Scientist: An arginine on a strand of the target, the 10 kDa chaperonin from Aconoidasida, meets both backbone and side-chain groups of a 91-residue minibinder.

The target sequence is MSSTITRKFIPLMDRILISKIVPKTTTKSGLFLPESATEPSYTGKVLAVGPGRVTSNGTKISPSVKEGDVVVLPEYGGSSLKIDGEEFFVYRDDDIIGIIKDE

The starting binder is SNYSIRAIIILDENGDNHVYRLADLSEEQQDEYDAAWARFKAARDALGGDYGSLEFMDAVIQFVADAFAILGLDFDPPKDLENLNIIFVED

Predicted complex (target, then binder):
């Protein structure tokens, strides 16, 4: 009946799995919404975080984000993927612009 | 095991995602995959979480290489690790 199995996604190295929030650009009638569509950045929710990466000199670089964070993403970049009919995005940790805090 | 990898997701450079679920593999391939994961875990645990070591990097590369071989995929570690997004899925 109900499933309690929870999948855990583990991105490799410094990859971050994101559920992206994309602003609407057109109305139901096809009208363009310039103010909405001209927002300079995208936001997304962090669903999974890789373990980080190791530099050539052995320094560990931990990810800058954690699961549940709401982040600002660059306009371009990120790789899309489809998991069980849902669309997600993978970004490198260094590509994330910032973290939106509660306030 | 609850901590065995049950799928690998690979997003190629063209934006195509390829999902390789262990349940879709032959029983022999599933056994080989579980063994490769166990070897990686043992190597990682022996290092005590020292992500700064070349041995840890080698262990990661070796696991991915084993997985690709089991899946019948070519693996070029310098290029593929930089250019592919690889996501492990655990149960």
């Amino acid at each position: 009946m109900s499933s309690t199995i929870t999948r855990k996604f583990i991105p490799l190295m410094d990859r971050i799995l994101i559920s992206k929030i994309v602003p609407k650009t057109t109305t139901k009638s096809g009208l363009f919404l310039p103010e909405s569509a001209t927002e300079p950045s995208y936001t997304g929710k962090v669903l999974a975080v890789g373990p980080g990466r190791v530099t050539s000199n052995g320094t560990k670089i931990s990810p800058s984000v954690k699961e549940g964070d709401v982040v600002v993403l660059p306009e371009y970049g990120g790789s899309s993927l489809k998991i069980d009919g849902e669309e997600f995005f993978v970004y490198r940790d260094d590509d994330i612009i910032g973290i939106i805090k509660d306030e | 095991s609850n901590y065995s990898i049950r799928a690998i997701i690979i997003l190629d450079e063209n934006g195509d995602n390829h999902v390789y679920r262990l349940a879709d593999l032959s029983e022999e391939q599933q056994d080989e995959y579980d063994a490769a994961w166990a070897r990686f875990k043992a190597a990682r645990d022996a290092l005590g979480g020292d992500y700064g070591s070349l041995e840890f990097m080698d262990a990661v590369i070796q696991f991915v290489a084993d997985a690709f071989a089991i899946l019948g995929l070519d693996f070029d570690p310098p290029k593929d690790l930089e250019n592919l997004n690889i996501i492990f899925v655990e149960d």

How do the two fit together?

Colleague: Every structure and binding outcome here is a computational prediction, with nothing measured. That arginine, target Arg15, hydrogen-bonds to binder Asn85 and the backbones of binder Leu81 and Leu84. The binder's third strand pairs with the target backbone from Lys8 to Leu12, while its first two strands meet the target around Leu81 to Asp84.

Scientist: Take that as the working design. Briefly: L84D and binding?

Colleague: Impairs it severely, by prediction. Binder Leu84 lies in a loop and bonds to target Arg15 through its backbone. With aspartate, no reliable bound arrangement emerges. Aspartate has the same backbone, so the leucine side chain may help hold the loop in shape.

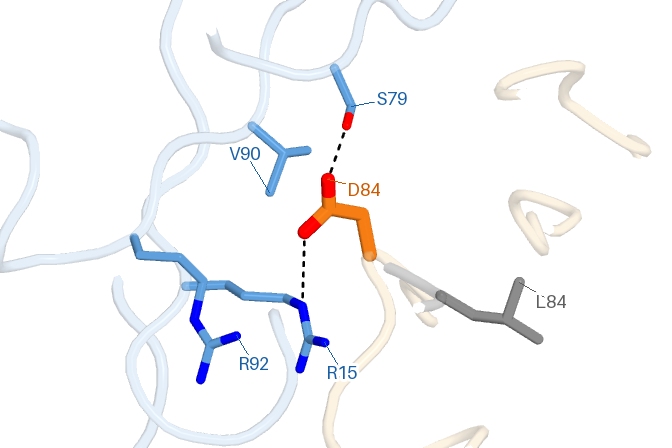
L84D near target Arg15, Ser79, Val90 and Arg92, with the old side chain gray, the new one orange and target residues blue. Each close-up shows one of several predicted models, with close polar atoms joined by dashes; the text counts only contacts that most of the models share.

Scientist: Does the binder bind the target better with R21D?

Colleague: No, it is predicted to bind far worse. Arg21, on the binder's second strand, forms a salt bridge with target Asp84, though it also lies near the positive target Arg7. The candidate cannot be placed with confidence, plausibly because attraction to Asp84 becomes repulsion.

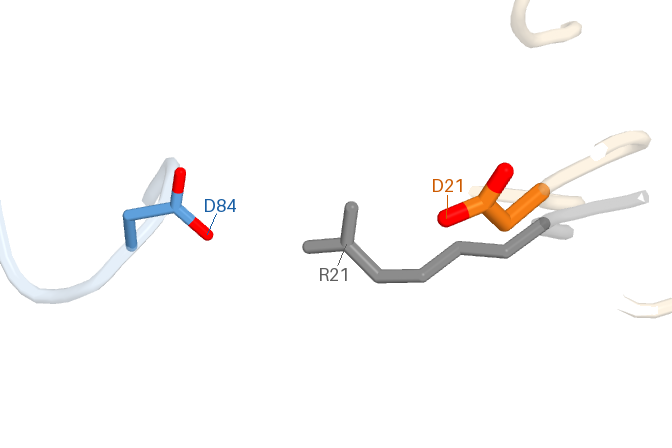
R21D laid onto the earlier design's pose, beside target Asp84.

Scientist: Does the E90Y candidate bind more tightly or more loosely than the working design?

Colleague: More loosely, the prediction says. Binder Glu90, on the third strand, pairs backbone to backbone with target Lys8 and rests against target Ile10. The tyrosine's contacts are uncertain. A bulky neutral ring may suit this positively charged stretch less than a flexible acid does.

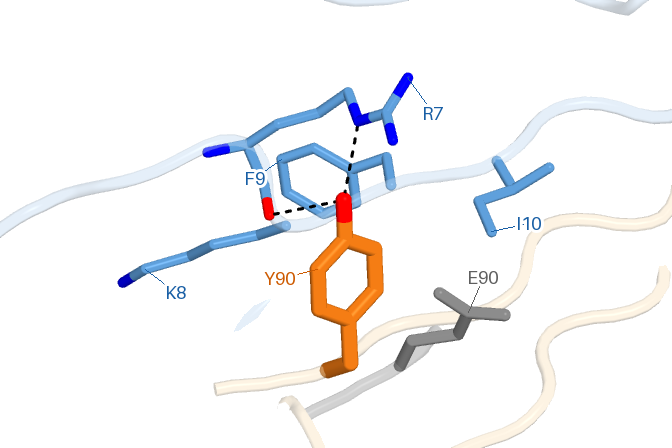
E90Y with target Arg7, Lys8, Phe9 and Ile10.

Scientist: Would R21N together with V60R be expected to raise or lower binding?

Colleague: Lower it, most likely by a lot. Asparagine lacks the charge for the bridge to target Asp84, and binder Val60, which grazes target Leu12 from the second helix, becomes a long charged residue beside a nonpolar surface. No dependable complex results, and either substitution could be responsible.

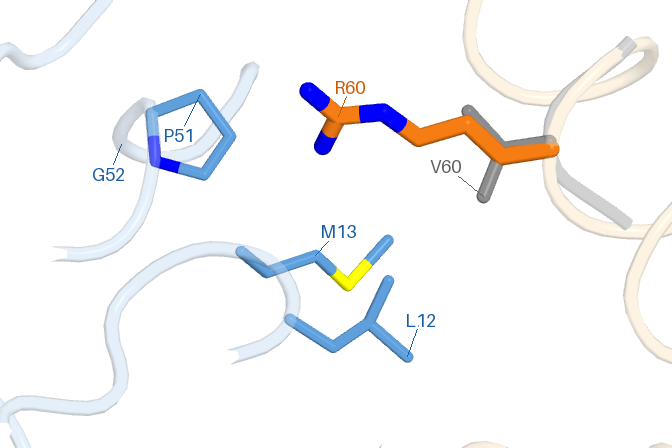
V60R laid onto the earlier design's pose, near target Leu12, Met13, Pro51 and Gly52.

Scientist: Should I87L be considered a downgrade?

Colleague: Yes, a predicted downgrade. Binder Ile87 sits mid-strand against target Phe9 and Pro11, and with leucine the docking becomes doubtful. The two are equally large, so shape probably matters: isoleucine branches next to the backbone, which tends to favor strands.

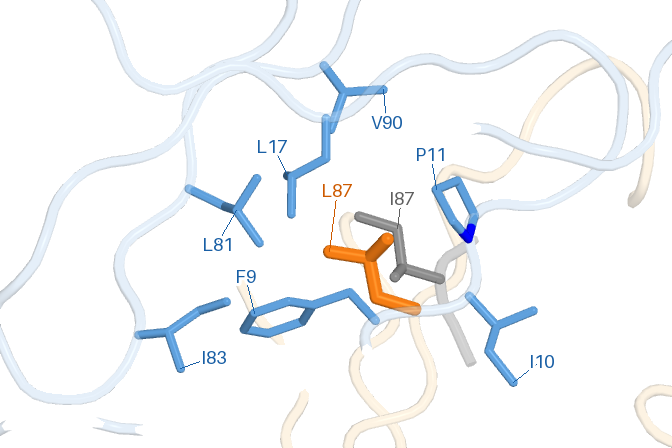
I87L among target residues including Phe9, Ile10 and Pro11.

Scientist: Does I9S lose or gain affinity?

Colleague: It loses a great deal of predicted affinity. Ile9, on the binder's first strand, leans on target Ile83. The serine candidate has no convincing placement, and a small polar side chain presumably cannot supply that hydrophobic packing.

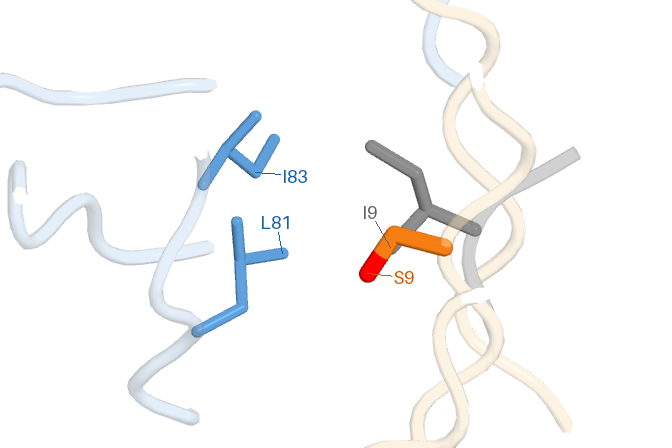
I9S beside target Leu81 and Ile83.

Scientist: What does R21H do to binding?

Colleague: Impairs it in the prediction, though less than aspartate does. Histidine is shorter than arginine and mostly neutral, and its contacts are unresolved. It probably gives up the salt bridge to target Asp84 without adding repulsion.

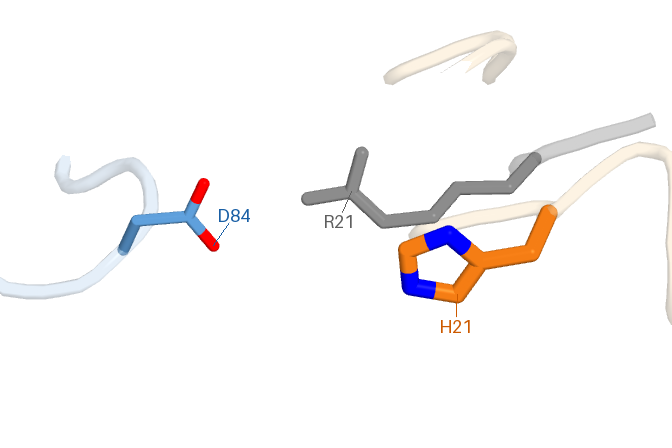
R21H beside target Asp84.

Scientist: Does the binder do better with L11I and L84G together?

Colleague: No, its computed binding is far worse. Binder Leu11, on the first strand, touches target Leu81 and Val90, while binder Leu84 makes the backbone bond to target Arg15. The candidate finds no trustworthy fit. Glycine may loosen the loop, but this pair alone cannot separate the effects.

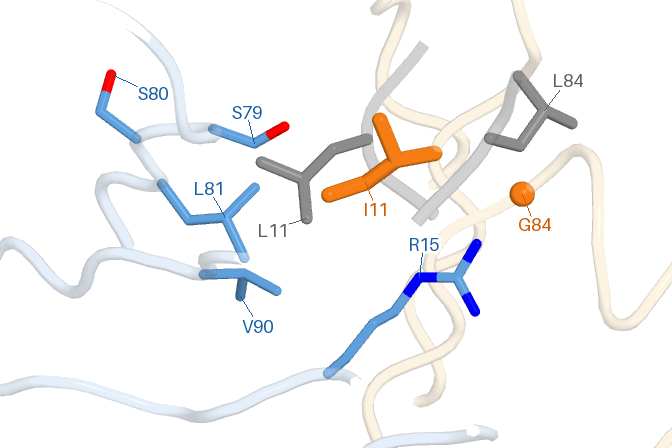
L11I and L84G with target Arg15, Ser79, Ser80, Leu81 and Val90.

Scientist: Is binding tighter or looser with V19I?

Colleague: Tighter, as modelled, so this becomes the working design. Val19, on the binder's second strand, has no consistent target contact, whereas isoleucine just brushes target Lys82. It keeps the branching that suits a strand and adds a little reach, though so light a touch may not explain the gain.

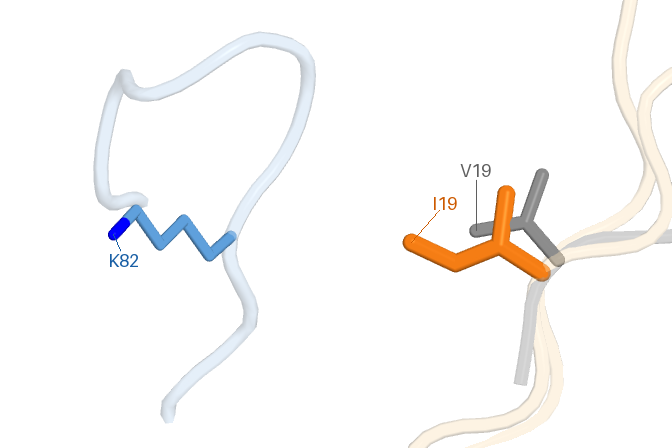
V19I beside target Lys82.

Scientist: Relative to that working design, would F56Y raise or lower binding?

Colleague: Lower it, according to the prediction, so phenylalanine stays. Binder position 56, in the second helix, lies against target Pro51 with either ring. The contacts do not show why the added hydroxyl costs anything.

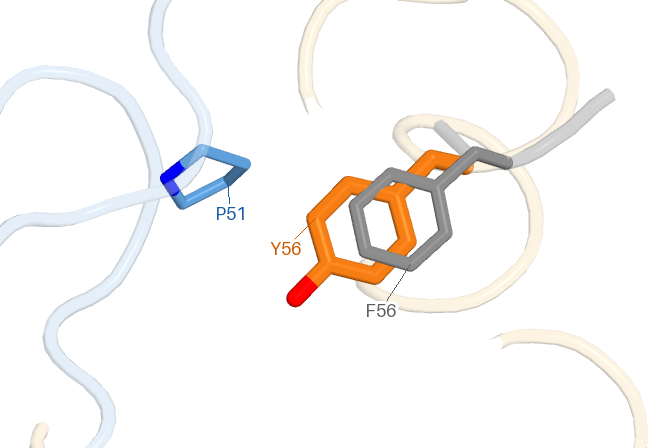
F56Y beside target Pro51.

Scientist: Is the binder's L81V a downgrade?

Colleague: Yes, a large one is predicted. In the working design, binder Leu81 in the third helix presses on target Met13 and bonds through its backbone to target Arg15. Valine leaves the binding mode uncertain. It is shorter and less comfortable in helices, so it may disturb both contacts.

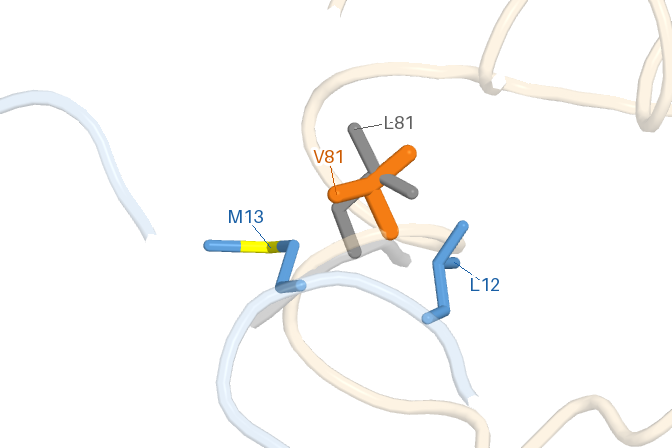
L81V near target Leu12 and Met13.

Scientist: Does N85Q gain affinity or lose it?

Colleague: It is expected to lose heavily. Asn85 begins the binder's third strand, hydrogen-bonding to target Arg15 and Ser79 and touching target Val90. Glutamine offers the same amide, yet gives no credible complex. Its extra methylene probably carries that amide out of position.

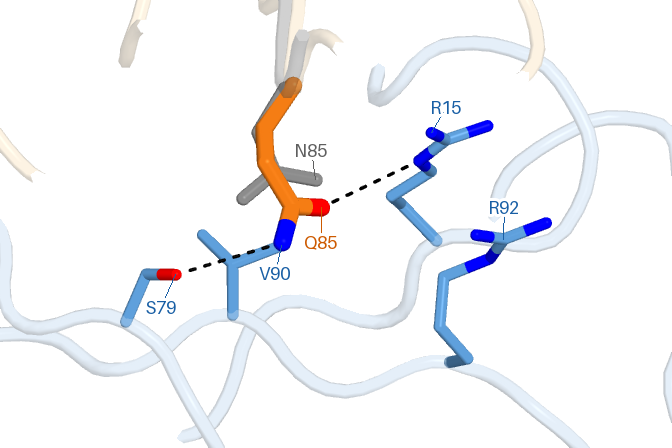
N85Q among target Arg15, Ser79, Val90 and Arg92.

Scientist: Briefly: I87V and binding?

Colleague: Impairs predicted binding sharply. Where binder Ile87 fits against target Phe9 and Pro11, valine yields no assured placement. It keeps the branching but lacks a carbon. Taken with leucine's result, this suggests the position needs both isoleucine's volume and its shape.

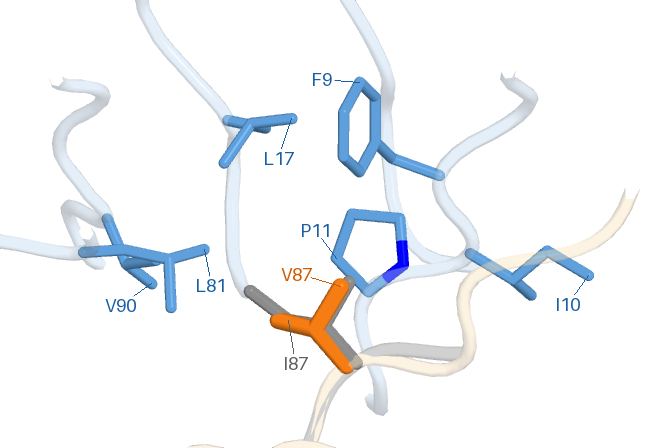
I87V among target residues including Phe9, Ile10 and Pro11.

Scientist: Does the binder bind better with L81K?

Colleague: No, far worse by computation, and its position on the target is unclear. Lysine suits a helix but brings a charge to where leucine meets target Met13, near the positive target Arg15. Like valine, it probably fails to reproduce leucine's nonpolar fit.

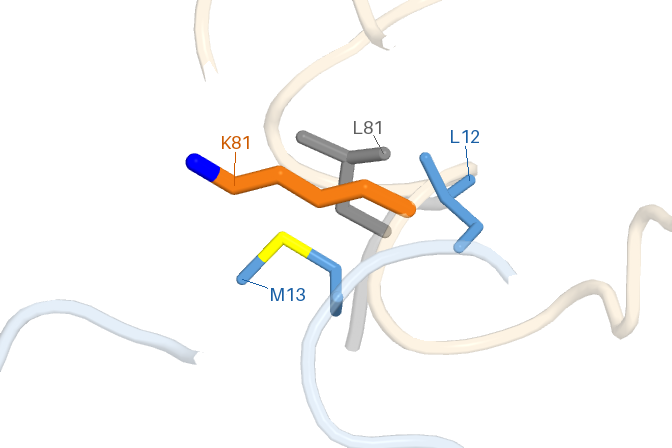
L81K near target Leu12 and Met13.

Scientist: Does L11I, without L84G, bind more tightly or more loosely than the working design?

Colleague: More tightly, in the prediction, and it is carried forward. Binder Leu11 by now touches target Ser79 and Leu81, and isoleucine keeps only Ser79. Meanwhile binder Asn17 gains a hydrogen bond to the backbone of target Lys82, and binder Ile19 replaces binder Ile9 against target Ile83. The strands may be settling into a better fit. This also points to L84G as the trouble in the earlier pair, although that candidate lacks V19I.

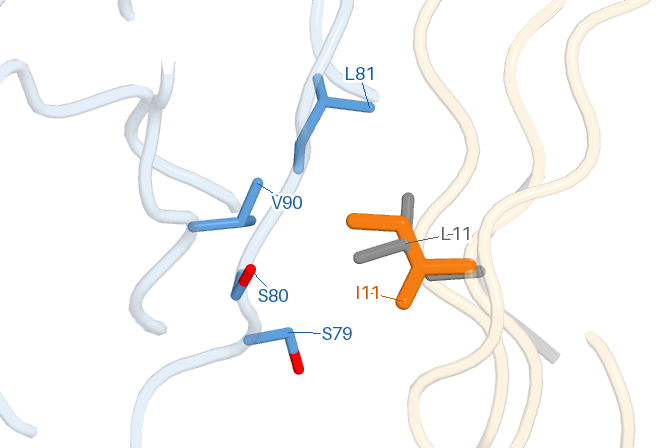
L11I with target Ser79, Ser80, Leu81 and Val90.

Scientist: On this background, would F56Y be expected to raise or lower binding?

Colleague: Raise it, most likely, and Tyr56 joins the working design. Both rings again rest on target Pro51, so the contacts leave the reversal unexplained. Only L11I distinguishes the two backgrounds, which cautions against treating tyrosine as generally better here.

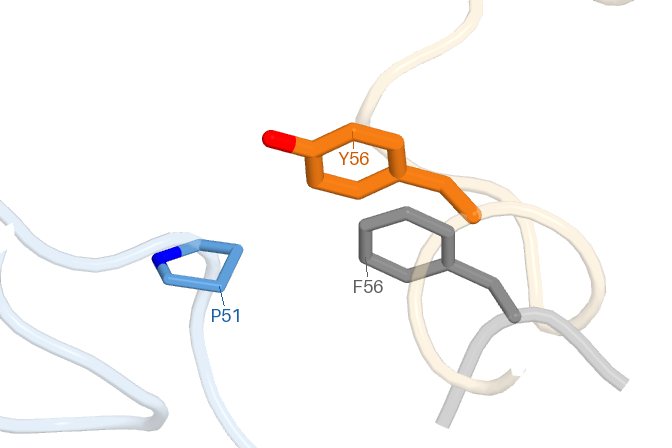
F56Y next to target Pro51.

Scientist: Should G52D with L84P count as a downgrade?

Colleague: Yes, a steep one as computed. Both are in binder loops. Gly52 only skims target Lys60, whereas Asp52 makes a backbone hydrogen bond to it and also bonds to target Ser62. Pro84, however, loses the backbone bond to target Arg15, and binder Glu82 loses its salt bridge to target Arg92. Packing shifts too: binder Ile9, Ile11 and Phe40 gain contacts, while binder Ile5 and Ile19 lose them. Proline may distort its loop, but neither substitution is tested alone.

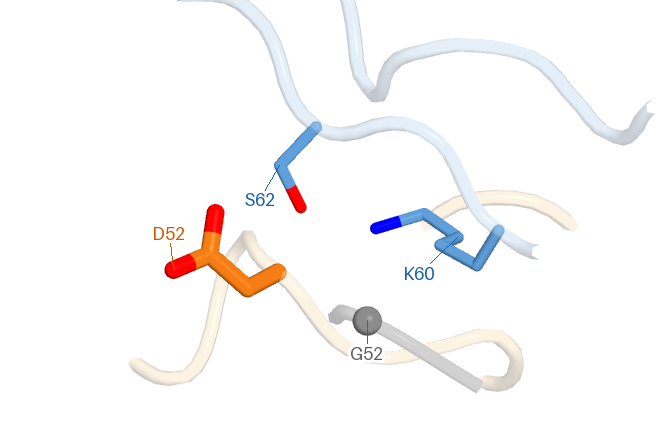
G52D near target Lys60 and Ser62.

Scientist: Does V89D lose or gain affinity?

Colleague: It loses much of its modelled affinity. Binder Val89, on the third strand, lies against target Arg7 and Phe9. Aspartate keeps both contacts and even adds a salt bridge to Arg7, but binder Ile5 leaves that arginine, and binder Ile9 displaces binder Ile19 at target Ile83. Aspartate's poor strand preference and its charge beside an aromatic ring plausibly outweigh the bridge.

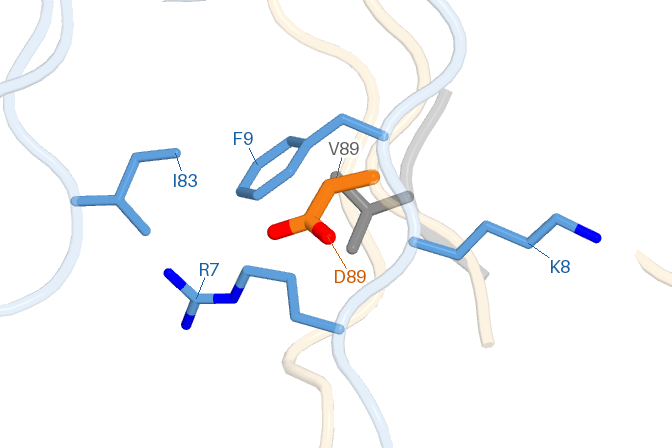
V89D with target Arg7, Lys8, Phe9 and Ile83.

Scientist: And V60L with V64A: the effect on binding?

Colleague: The pair improves predicted binding and is kept. In the binder's second helix, Val60 hardly reaches target Leu12, whereas Leu60 nestles against target Ile10, Leu12 and Pro51. Binder position 64 goes from resting on Leu12 to grazing it. Binder Leu54 also gains target Lys60, and binder Met57 gains target Gly52 and Arg53. Enlarging one residue and trimming another a turn away may seat the helix better, though neither can take the credit alone.

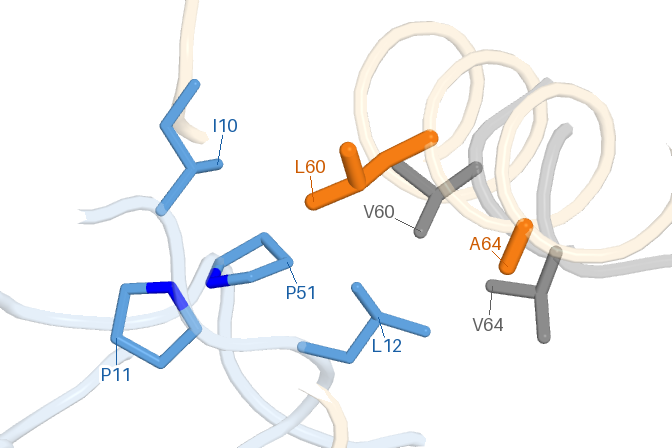
V60L and V64A with target Ile10, Pro11, Leu12 and Pro51.

Scientist: Which design comes out best overall?

Colleague: The one carrying L11I, V19I, F56Y, V60L and V64A. It is predicted to bind far better than the starting binder, with a confidently modelled interface.

Its sequence is SNYSIRAIIIIDENGDNHIYRLADLSEEQQDEYDAAWARFKAARDALGGDYGSLEYMDALIQFAADAFAILGLDFDPPKDLENLNIIFVED

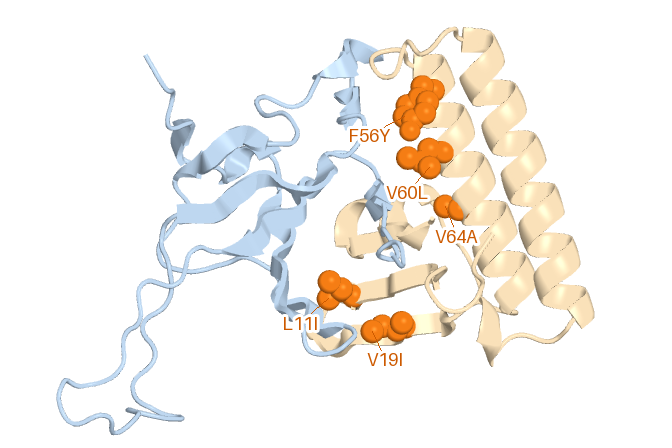
The whole final complex, with the target pale blue, the binder pale orange and side chains that differ from the start as orange spheres.

Scientist: So what does this target want from a binder?

Colleague: The predictions favor a strand whose backbone, at binder Ile86, Phe88 and Glu90, pairs with target Leu12, Ile10 and Lys8. Along it they prefer isoleucine at 87 and valine at 89, both against target Phe9, and glutamate over tyrosine at 90. Around target Arg15, they favor the short amide of binder Asn85 and leucines at binder positions 81 and 84. Binder Arg21 and Glu82 supply opposite charges for target Asp84 and Arg92.

On either side they favor hydrophobic packing: isoleucines at binder positions 9, 11 and 19 along target Ser79 to Ile83, and a helix bringing Met57 and Leu60, accompanied by Ala64, to the patch around target Leu12, Met13 and Pro51. The better ring at binder position 56 depends on the background.

They disfavor removing the positive charge at binder position 21, putting polar or charged residues at 9, 81 or 89, and disturbing the loop at 84. Even conservative swaps at 81, 85 and 87 are predicted to weaken binding, and an added salt bridge or hydrogen bond is no guarantee of a better design.